The target is an Ig-like C2-type domain of the human macrophage colony-stimulating factor 1 receptor.

Target sequence: AYLNLSSEQNLIQEVTVGEGLNLKVMVEAYPGLQGFNWTYLGPFSDHQPEPKLANATTKDTYRHTFTLSLPRLKPSEAGRYSFLARNPGGWRALTFELTLR

Starting nanobody, numbered sequentially along the chain: QVQLAESGGGLVQPGGSLRLSCSASGGGFRPNEEGWYRQAPGKQRELVASIFRTSSGGTNYADSVKGRFTISRDNVEKRVYLEMNNLKPEDTAVYYCNAPVATTEYWGQGTQVTVSS

Modelled complex:
Amino acid sequence: AYLNLSSEQNLIQEVTVGEGLNLKVMVEAYPGLQGFNWTYLGPFSDHQPEPKLANATTKDTYRHTFTLSLPRLKPSEAGRYSFLARNPGGWRALTFELTLR
Amino acid sequence: QVQLAESGGGLVQPGGSLRLSCSASGGGFRPNEEGWYRQAPGKQRELVASIFRTSSGGTNYADSVKGRFTISRDNVEKRVYLEMNNLKPEDTAVYYCNAPVATTEYWGQGTQVTVSS
Repeated sequence: AYLNLSSEQNLIQEVTVGEGLNLKVMVEAYPGLQGFNWTYLGPFSDHQPEPKLANATTKDTYRHTFTLSLPRLKPSEAGRYSFLARNPGGWRALTFELTLR
Repeated sequence: QVQLAESGGGLVQPGGSLRLSCSASGGGFRPNEEGWYRQAPGKQRELVASIFRTSSGGTNYADSVKGRFTISRDNVEKRVYLEMNNLKPEDTAVYYCNAPVATTEYWGQGTQVTVSS
């Protein structure tokens, strides 16, 4: 079993209020995923990402791309985001940090 | 600091039921996933069940407990439960609550479940 998460984006990004942003994680998993989610870790809000803003695209049997969309960034949406996925081998996570500027 | 605490363990006869509860204390606790592991004497710790924080949440169960155990989450009380039904002697173990948060992982102290005649 293996589970690998990566992103082509910088994990620490400077972002501008009002602009659109997508966070993308590429996942290689064998056996297939048992679950995944995005979590907002703060600190500027207690809100969590709305499920409708998260999607997944499957490239083949064991490769997936997960995207969290922030179409009009609010100040309360800056901060840290974690993506976590699990398969029979365990779990892995990636964390993005969005700083306002 | 975040601390996880389990409750609800005990001694029960085969075929009986128990409900385990896990609560968190401390600020800023925002786990991606919460779960239950167990460890019997002389064995490695194993995943029993896990649940994701999303509203549609995926759940996972070890094959040995499917159909008998149910994991659930109460978002109002901020608790995770493990309903254990039709308990068998091989379910005897210390049960631990677990929560990964980003790259950090939190564990409870454990609660003993003993299934014996």

All structures and binding outcomes here are computed predictions, and none comes from an experiment.

## Positions 30, 52 and 105

Is the R30H, F52Q, E105V variant predicted to bind better or worse than the starting design? Far worse, with no reliable placement on the target. In the starting binder, Arg30 in CDR1 forms a salt bridge with target Asp46, Phe52 in CDR2 lies across target Gly35, Phe36, Asn37, Leu84 and Arg86, and Glu105 in CDR3 hydrogen-bonds to target Trp91. Losing any of these could matter, so the starting design stays.

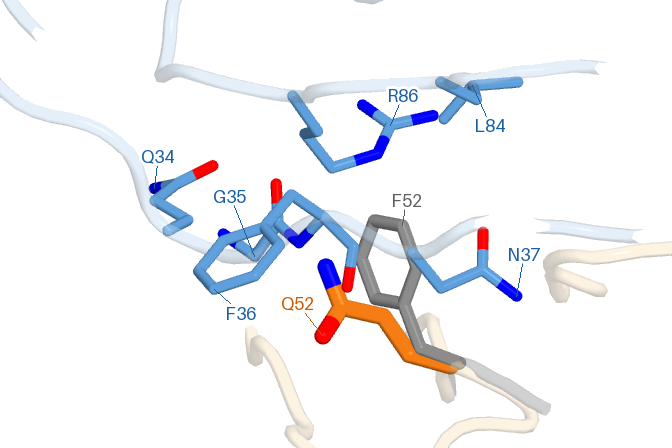
F52Q is overlaid on the earlier pose near target Phe36, Leu84 and Arg86, with the old side chain gray, the new one orange and target residues blue. The close-ups each come from a single predicted structure, whose polar contacts are dashed; the discussion ignores those that don't recur across predictions.

## Positions 52 and 103

Hypothetically, would F52W with T103F make binding worse or better? Much worse, the prediction says, and the binder's position becomes uncertain. Binder Phe52 already fits against the target's strands, while Thr103 in CDR3 only grazes target Trp91. Both replacements add bulk, which may be more than the interface can hold.

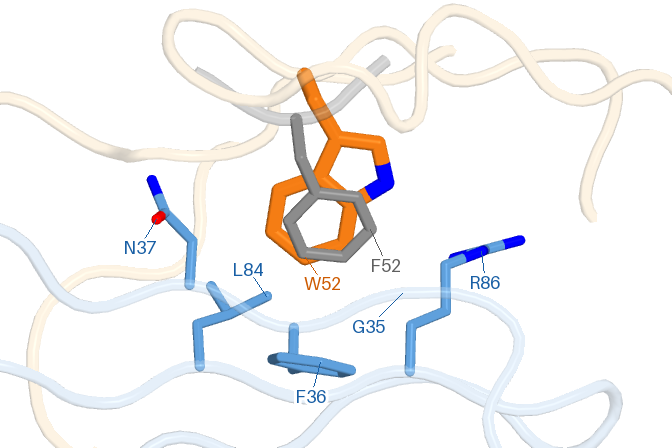
F52W is shown with target Gly35, Phe36, Asn37, Leu84 and Arg86.

## Positions 33, 100 and 105

Do E33L, P100Y and E105W leave predicted affinity intact? No, it falls sharply, and no dependable complex emerges. Leucine cannot keep the salt bridge from binder Glu33, in CDR1, to target Arg86. Large rings also replace binder Pro100 and Glu105, both resting on target Trp91, so lost charge pairing and crowding are each plausible causes.

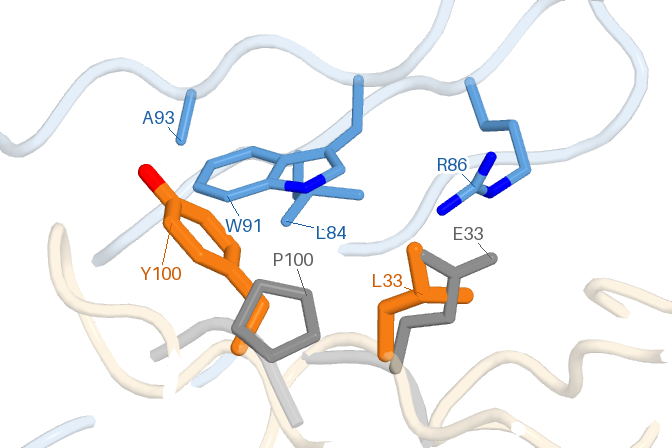
P100Y and E33L are overlaid on the earlier pose beside target Leu84, Arg86 and Trp91.

## Positions 54 and 55

Someone weighing an order might ask: does T54L with S55E bind better or worse than the best design so far? Worse, as modelled. In the binder's CDR2, Leu54 presses on target Asn37, which Thr54 only brushed, and position 55 makes no lasting contact either way. These contacts do not explain the drop.

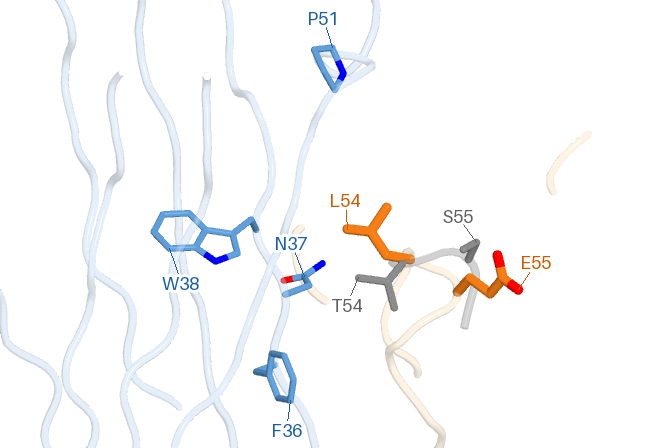
T54L and S55E are shown with target Phe36, Asn37 and Trp38.

## Positions 30 and 52

Suppose the binder carried R30K and F52Y: would it fare worse or better? Predicted binding is far worse, without a trustworthy pose. Lysine keeps the charge of binder Arg30 but may not reproduce its hydrogen bonds to the backbone of target Leu41 and Ser45. Tyrosine adds a hydroxyl to the binder's ring beside target Leu84, where it may lack room or a partner.

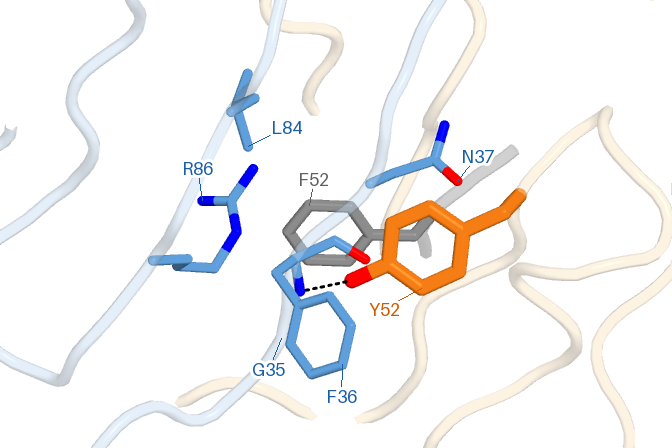
F52Y is shown among target Gly35, Phe36, Asn37, Leu84 and Arg86.

## Positions 30 and 55

Is affinity preserved with R30Y and S55L? No, it is predicted to drop. Binder Tyr30 leans on target Gln48, giving up arginine's salt bridge to Asp46 and its backbone hydrogen bonds, while Leu55 finds no steady partner. The binder's framework Tyr37 also loses its hydrogen bond to target Arg86, so the cost may extend beyond the changed positions.

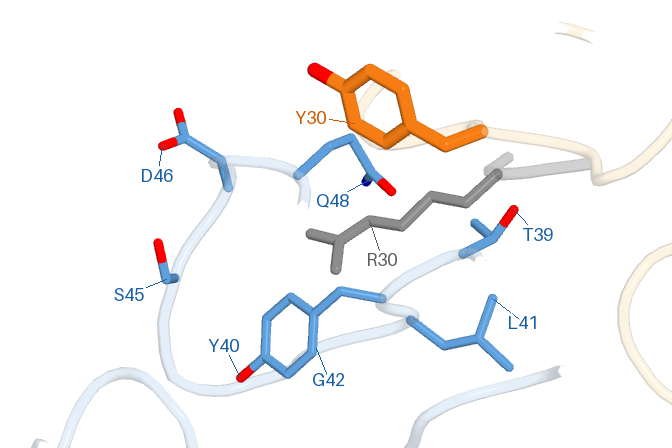
R30Y is shown near target Leu41, Ser45, Asp46 and Gln48.

## Positions 33 and 50

Would an order for E33D with S50G bring a better or worse binder? A far worse one by prediction, with its placement unresolved. Aspartate keeps the charge of binder Glu33 but is shorter and may not reach target Arg86 as well. Binder Ser50 lightly touches that same arginine, and glycine there could loosen the start of CDR2.

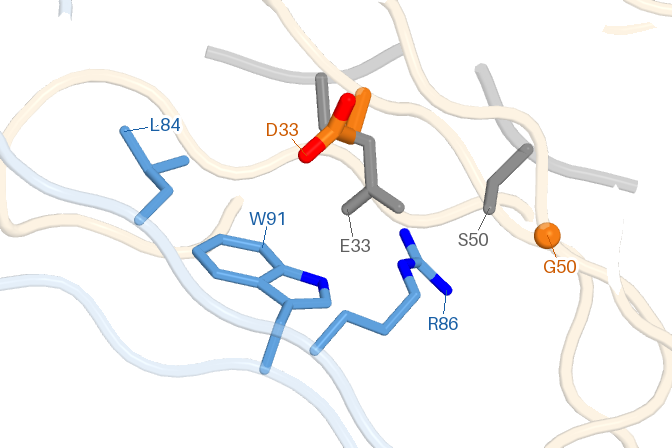
E33D and S50G are shown with target Leu84, Arg86 and Trp91.

## Positions 54 and 100

What if the binder had T54N and P100K: worse or better? Better, as computed, and this variant becomes the best design so far. Binder Asn54 skims target Trp38 as well as Asn37. Binder Lys100 keeps proline's contacts with target Leu84 and Trp91, probably through its hydrocarbon stem.

Yet its positive charge sits near target Arg86, and binder Glu105 loses its hydrogen bond to Trp91. The contacts do not account well for the gain, and neither change can claim it alone.

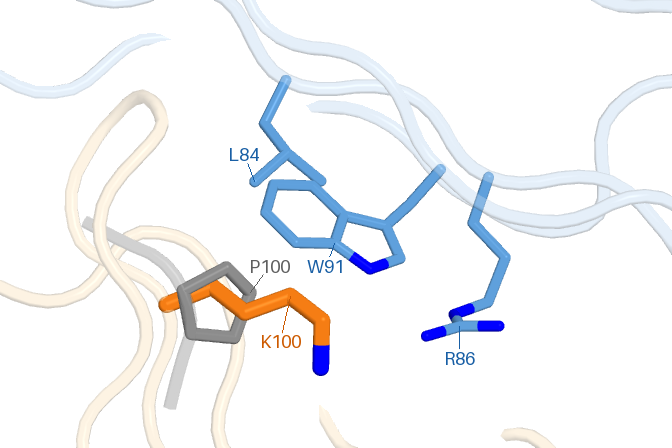
P100K is shown beside target Leu84, Arg86 and Trp91.

## Positions 33, 52 and 53

Does affinity hold when E33D, F52W and R53F are added? No, the prediction is much poorer and gives no credible pose. Binder Arg53 has only slight contact with target Asn37, whereas Glu33 and Phe52 both engage target Arg86. Shortening the acid and enlarging the ring may disturb that arrangement, though the changes cannot be separated.

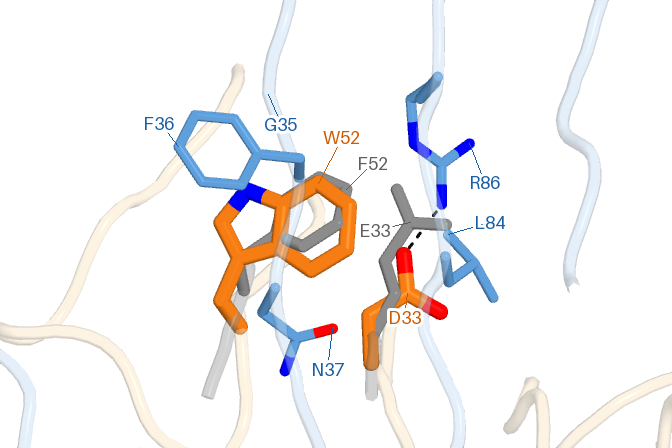
F52W and E33D are shown with target Phe36, Asn37, Leu84 and Arg86.

## Positions 56 and 102

Before ordering S56R with A102P, should we expect better or worse binding? Far worse, and the modelled complex is unreliable. Binder Ser56 just reaches target Phe36, and Ala102 sits lightly over target Leu41, Ser82, Leu84, Trp91, Ala93 and Thr95. Arginine may be too large for its place, or proline may distort CDR3 where it approaches these strands.

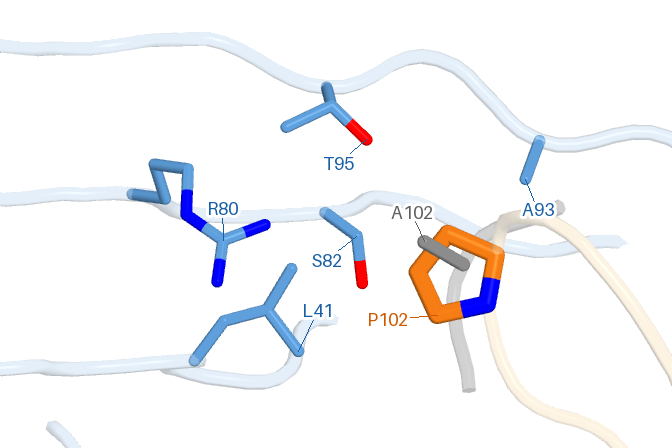
A102P is shown near target Leu41, Ser82, Ala93 and Thr95.

## Positions 102, 103 and 105

In principle, would A102V, T103V and E105V hurt or help? They hurt predicted binding greatly, leaving no well-defined pose. Binder Thr103 and Glu105 border target Trp91, where valine might seem a natural neighbor. However, branching at binder position 102 may crowd the target surface, and losing the polar groups may reshape CDR3.

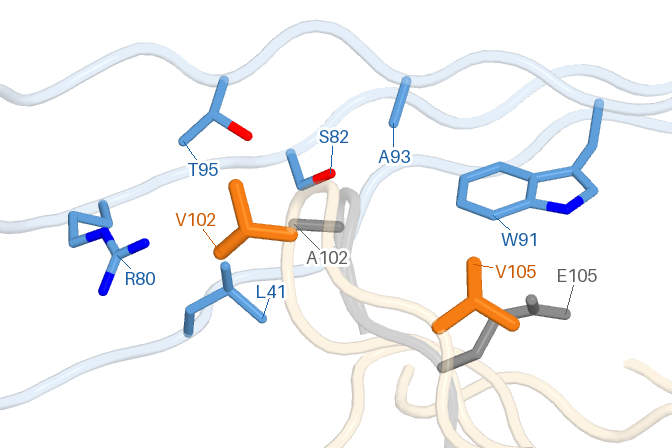
A102V and E105V are shown with target Leu41, Trp91, Ala93 and Thr95.

## Positions 54 and 100 again

Do N54I and K100D leave affinity intact? No, computed binding is far weaker, and the binder has no settled position. Aspartate at binder position 100 could in theory attract target Arg86, but it lacks the nonpolar stem that lysine offers Leu84 and Trp91. Binder Ile54 meanwhile puts a hydrophobic group where asparagine lay near polar target Asn37. Either could be responsible.

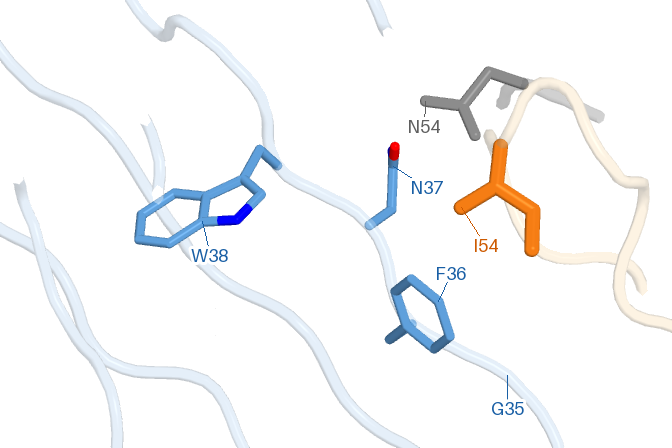
N54I is shown near target Phe36, Asn37 and Trp38.

## Positions 30 and 32

If R30F with N32Q were up for ordering, would it bind better or worse than the best design so far? Neither, it is predicted to be about the same, and it is not carried forward. Binder Phe30 gives up the salt bridge and only brushes target Thr39, Asp46 and Gln48. Binder Gln32, like asparagine, hydrogen-bonds with target Asn37 and Ser82, and it fits more closely against both. That fit may offset the loss, or the salt bridge may simply be dispensable here.

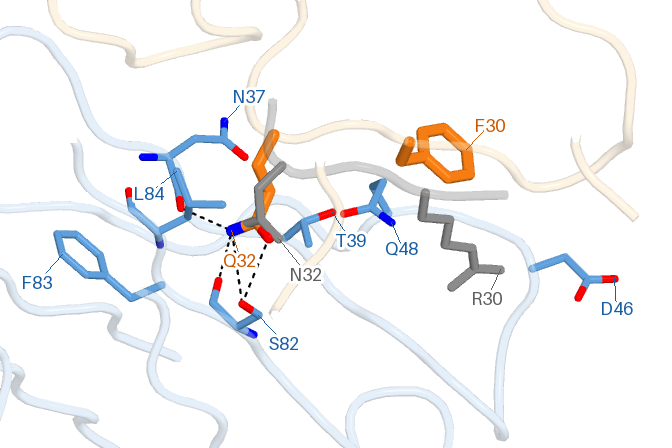
N32Q and R30F are shown with target Asn37, Thr39, Asp46, Gln48 and Ser82.

## Positions 30, 33 and 54

Imagine R30T, E33Q and N54S together: worse or better? Far worse in the prediction, with no convincing complex. The binder loses the charges that pair with target Asp46 and Arg86, along with some reach at position 54. Since the previous variant managed without Arg30, suspicion leans toward the loss of Glu33, though nothing isolates it.

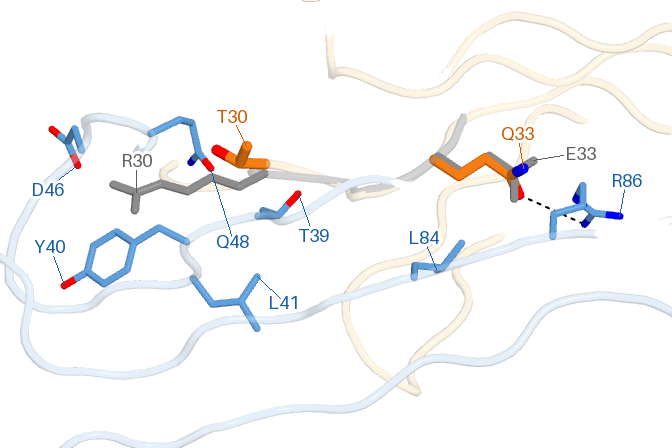
R30T and E33Q are shown with target Leu41, Asp46, Leu84 and Arg86.

## Positions 32, 53 and 58

Is affinity unchanged by N32Q, R53L and G58V? No, predicted affinity increases, and this variant becomes the best design so far. Binder Gln32 keeps the hydrogen bonds to target Asn37 and Ser82 and sits more snugly on Ser82. Binder Leu53 hydrogen-bonds through its backbone to target Asn37, which Arg53 hardly reached, and Val58 makes light contact with target Gln34 and Gly35, where glycine had no steady partner.

The binder's framework Leu47 now rests against target Arg86, while Phe52 no longer lies on Asn37. This suggests that CDR2 settles differently, with the credit belonging to the changes as a group.

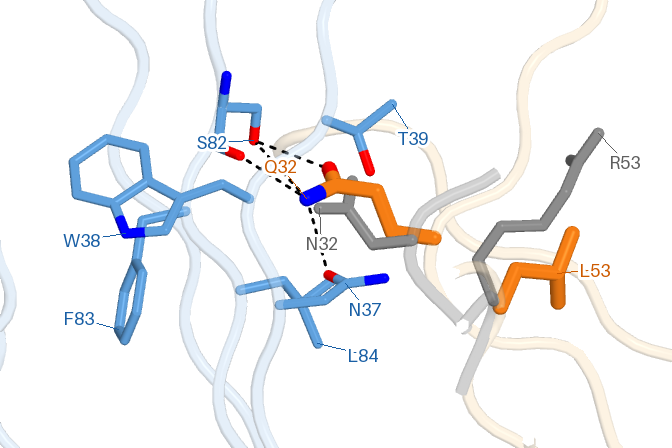
N32Q and R53L are shown with target Asn37, Thr39, Ser82 and Leu84.

## Positions 33 and 52

Considering an order of E33T with F52Y, would binding be better or worse? It is predicted to be far worse, with no pose that can be trusted. Threonine is short and uncharged, so it cannot replace binder Glu33 opposite target Arg86. Binder Tyr52 again brings a hydroxyl to the surface that phenylalanine covers, and the variant is set aside.

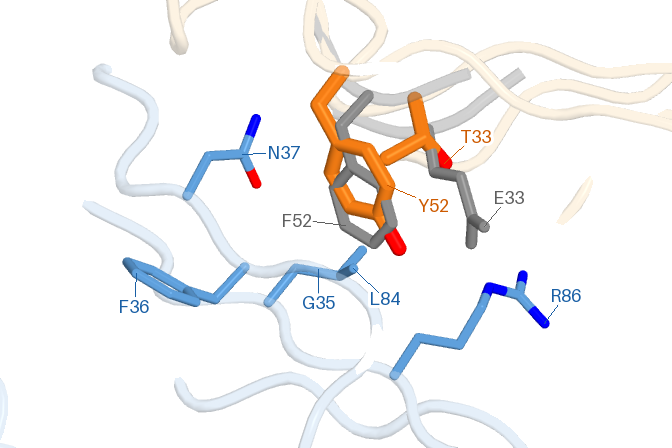
F52Y and E33T are shown with target Gly35, Phe36, Leu84 and Arg86.

## What this target wants

The best design overall carries N32Q, R53L, T54N, G58V and P100K. Its modelled interface is confident, and its predicted binding is far better than that of the starting design.

Final sequence: QVQLAESGGGLVQPGGSLRLSCSASGGGFRPQEEGWYRQAPGKQRELVASIFLNSSGVTNYADSVKGRFTISRDNVEKRVYLEMNNLKPEDTAVYYCNAKVATTEYWGQGTQVTVSS

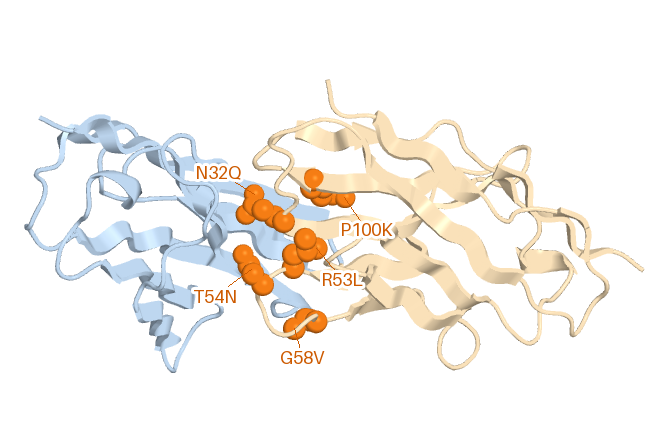
The whole final complex is shown with the target pale blue, the binder pale orange and the side chains that differ from the start as orange spheres.

The predictions favor surrounding target Arg86 with the binder's acidic Glu33, aromatic Phe52, hydrogen-bonding Tyr37 and nonpolar Leu47. Every variant that alters Glu33 or Phe52 fares far worse, even with similar side chains, although each includes other changes.

Along target Asn37, Thr39 and Ser82, they favor hydrogen bonding: an amide at binder position 32, the backbone of Leu53, and Asn54, which bonds to Thr39 in the final model. Binder Arg30 suits the target's Asp46 loop, though phenylalanine is tolerated alongside Gln32.

Over target Leu84 and Trp91, they favor a nonpolar surface at binder position 100, which lysine's stem can supply despite its charge, together with a small Ala102 and the original Thr103 and Glu105. On this combined evidence, the things to avoid are shortening or neutralizing Glu33, replacing Phe52, putting branched hydrophobic residues at position 54, and adding bulk to CDR3 at positions 102 and 103.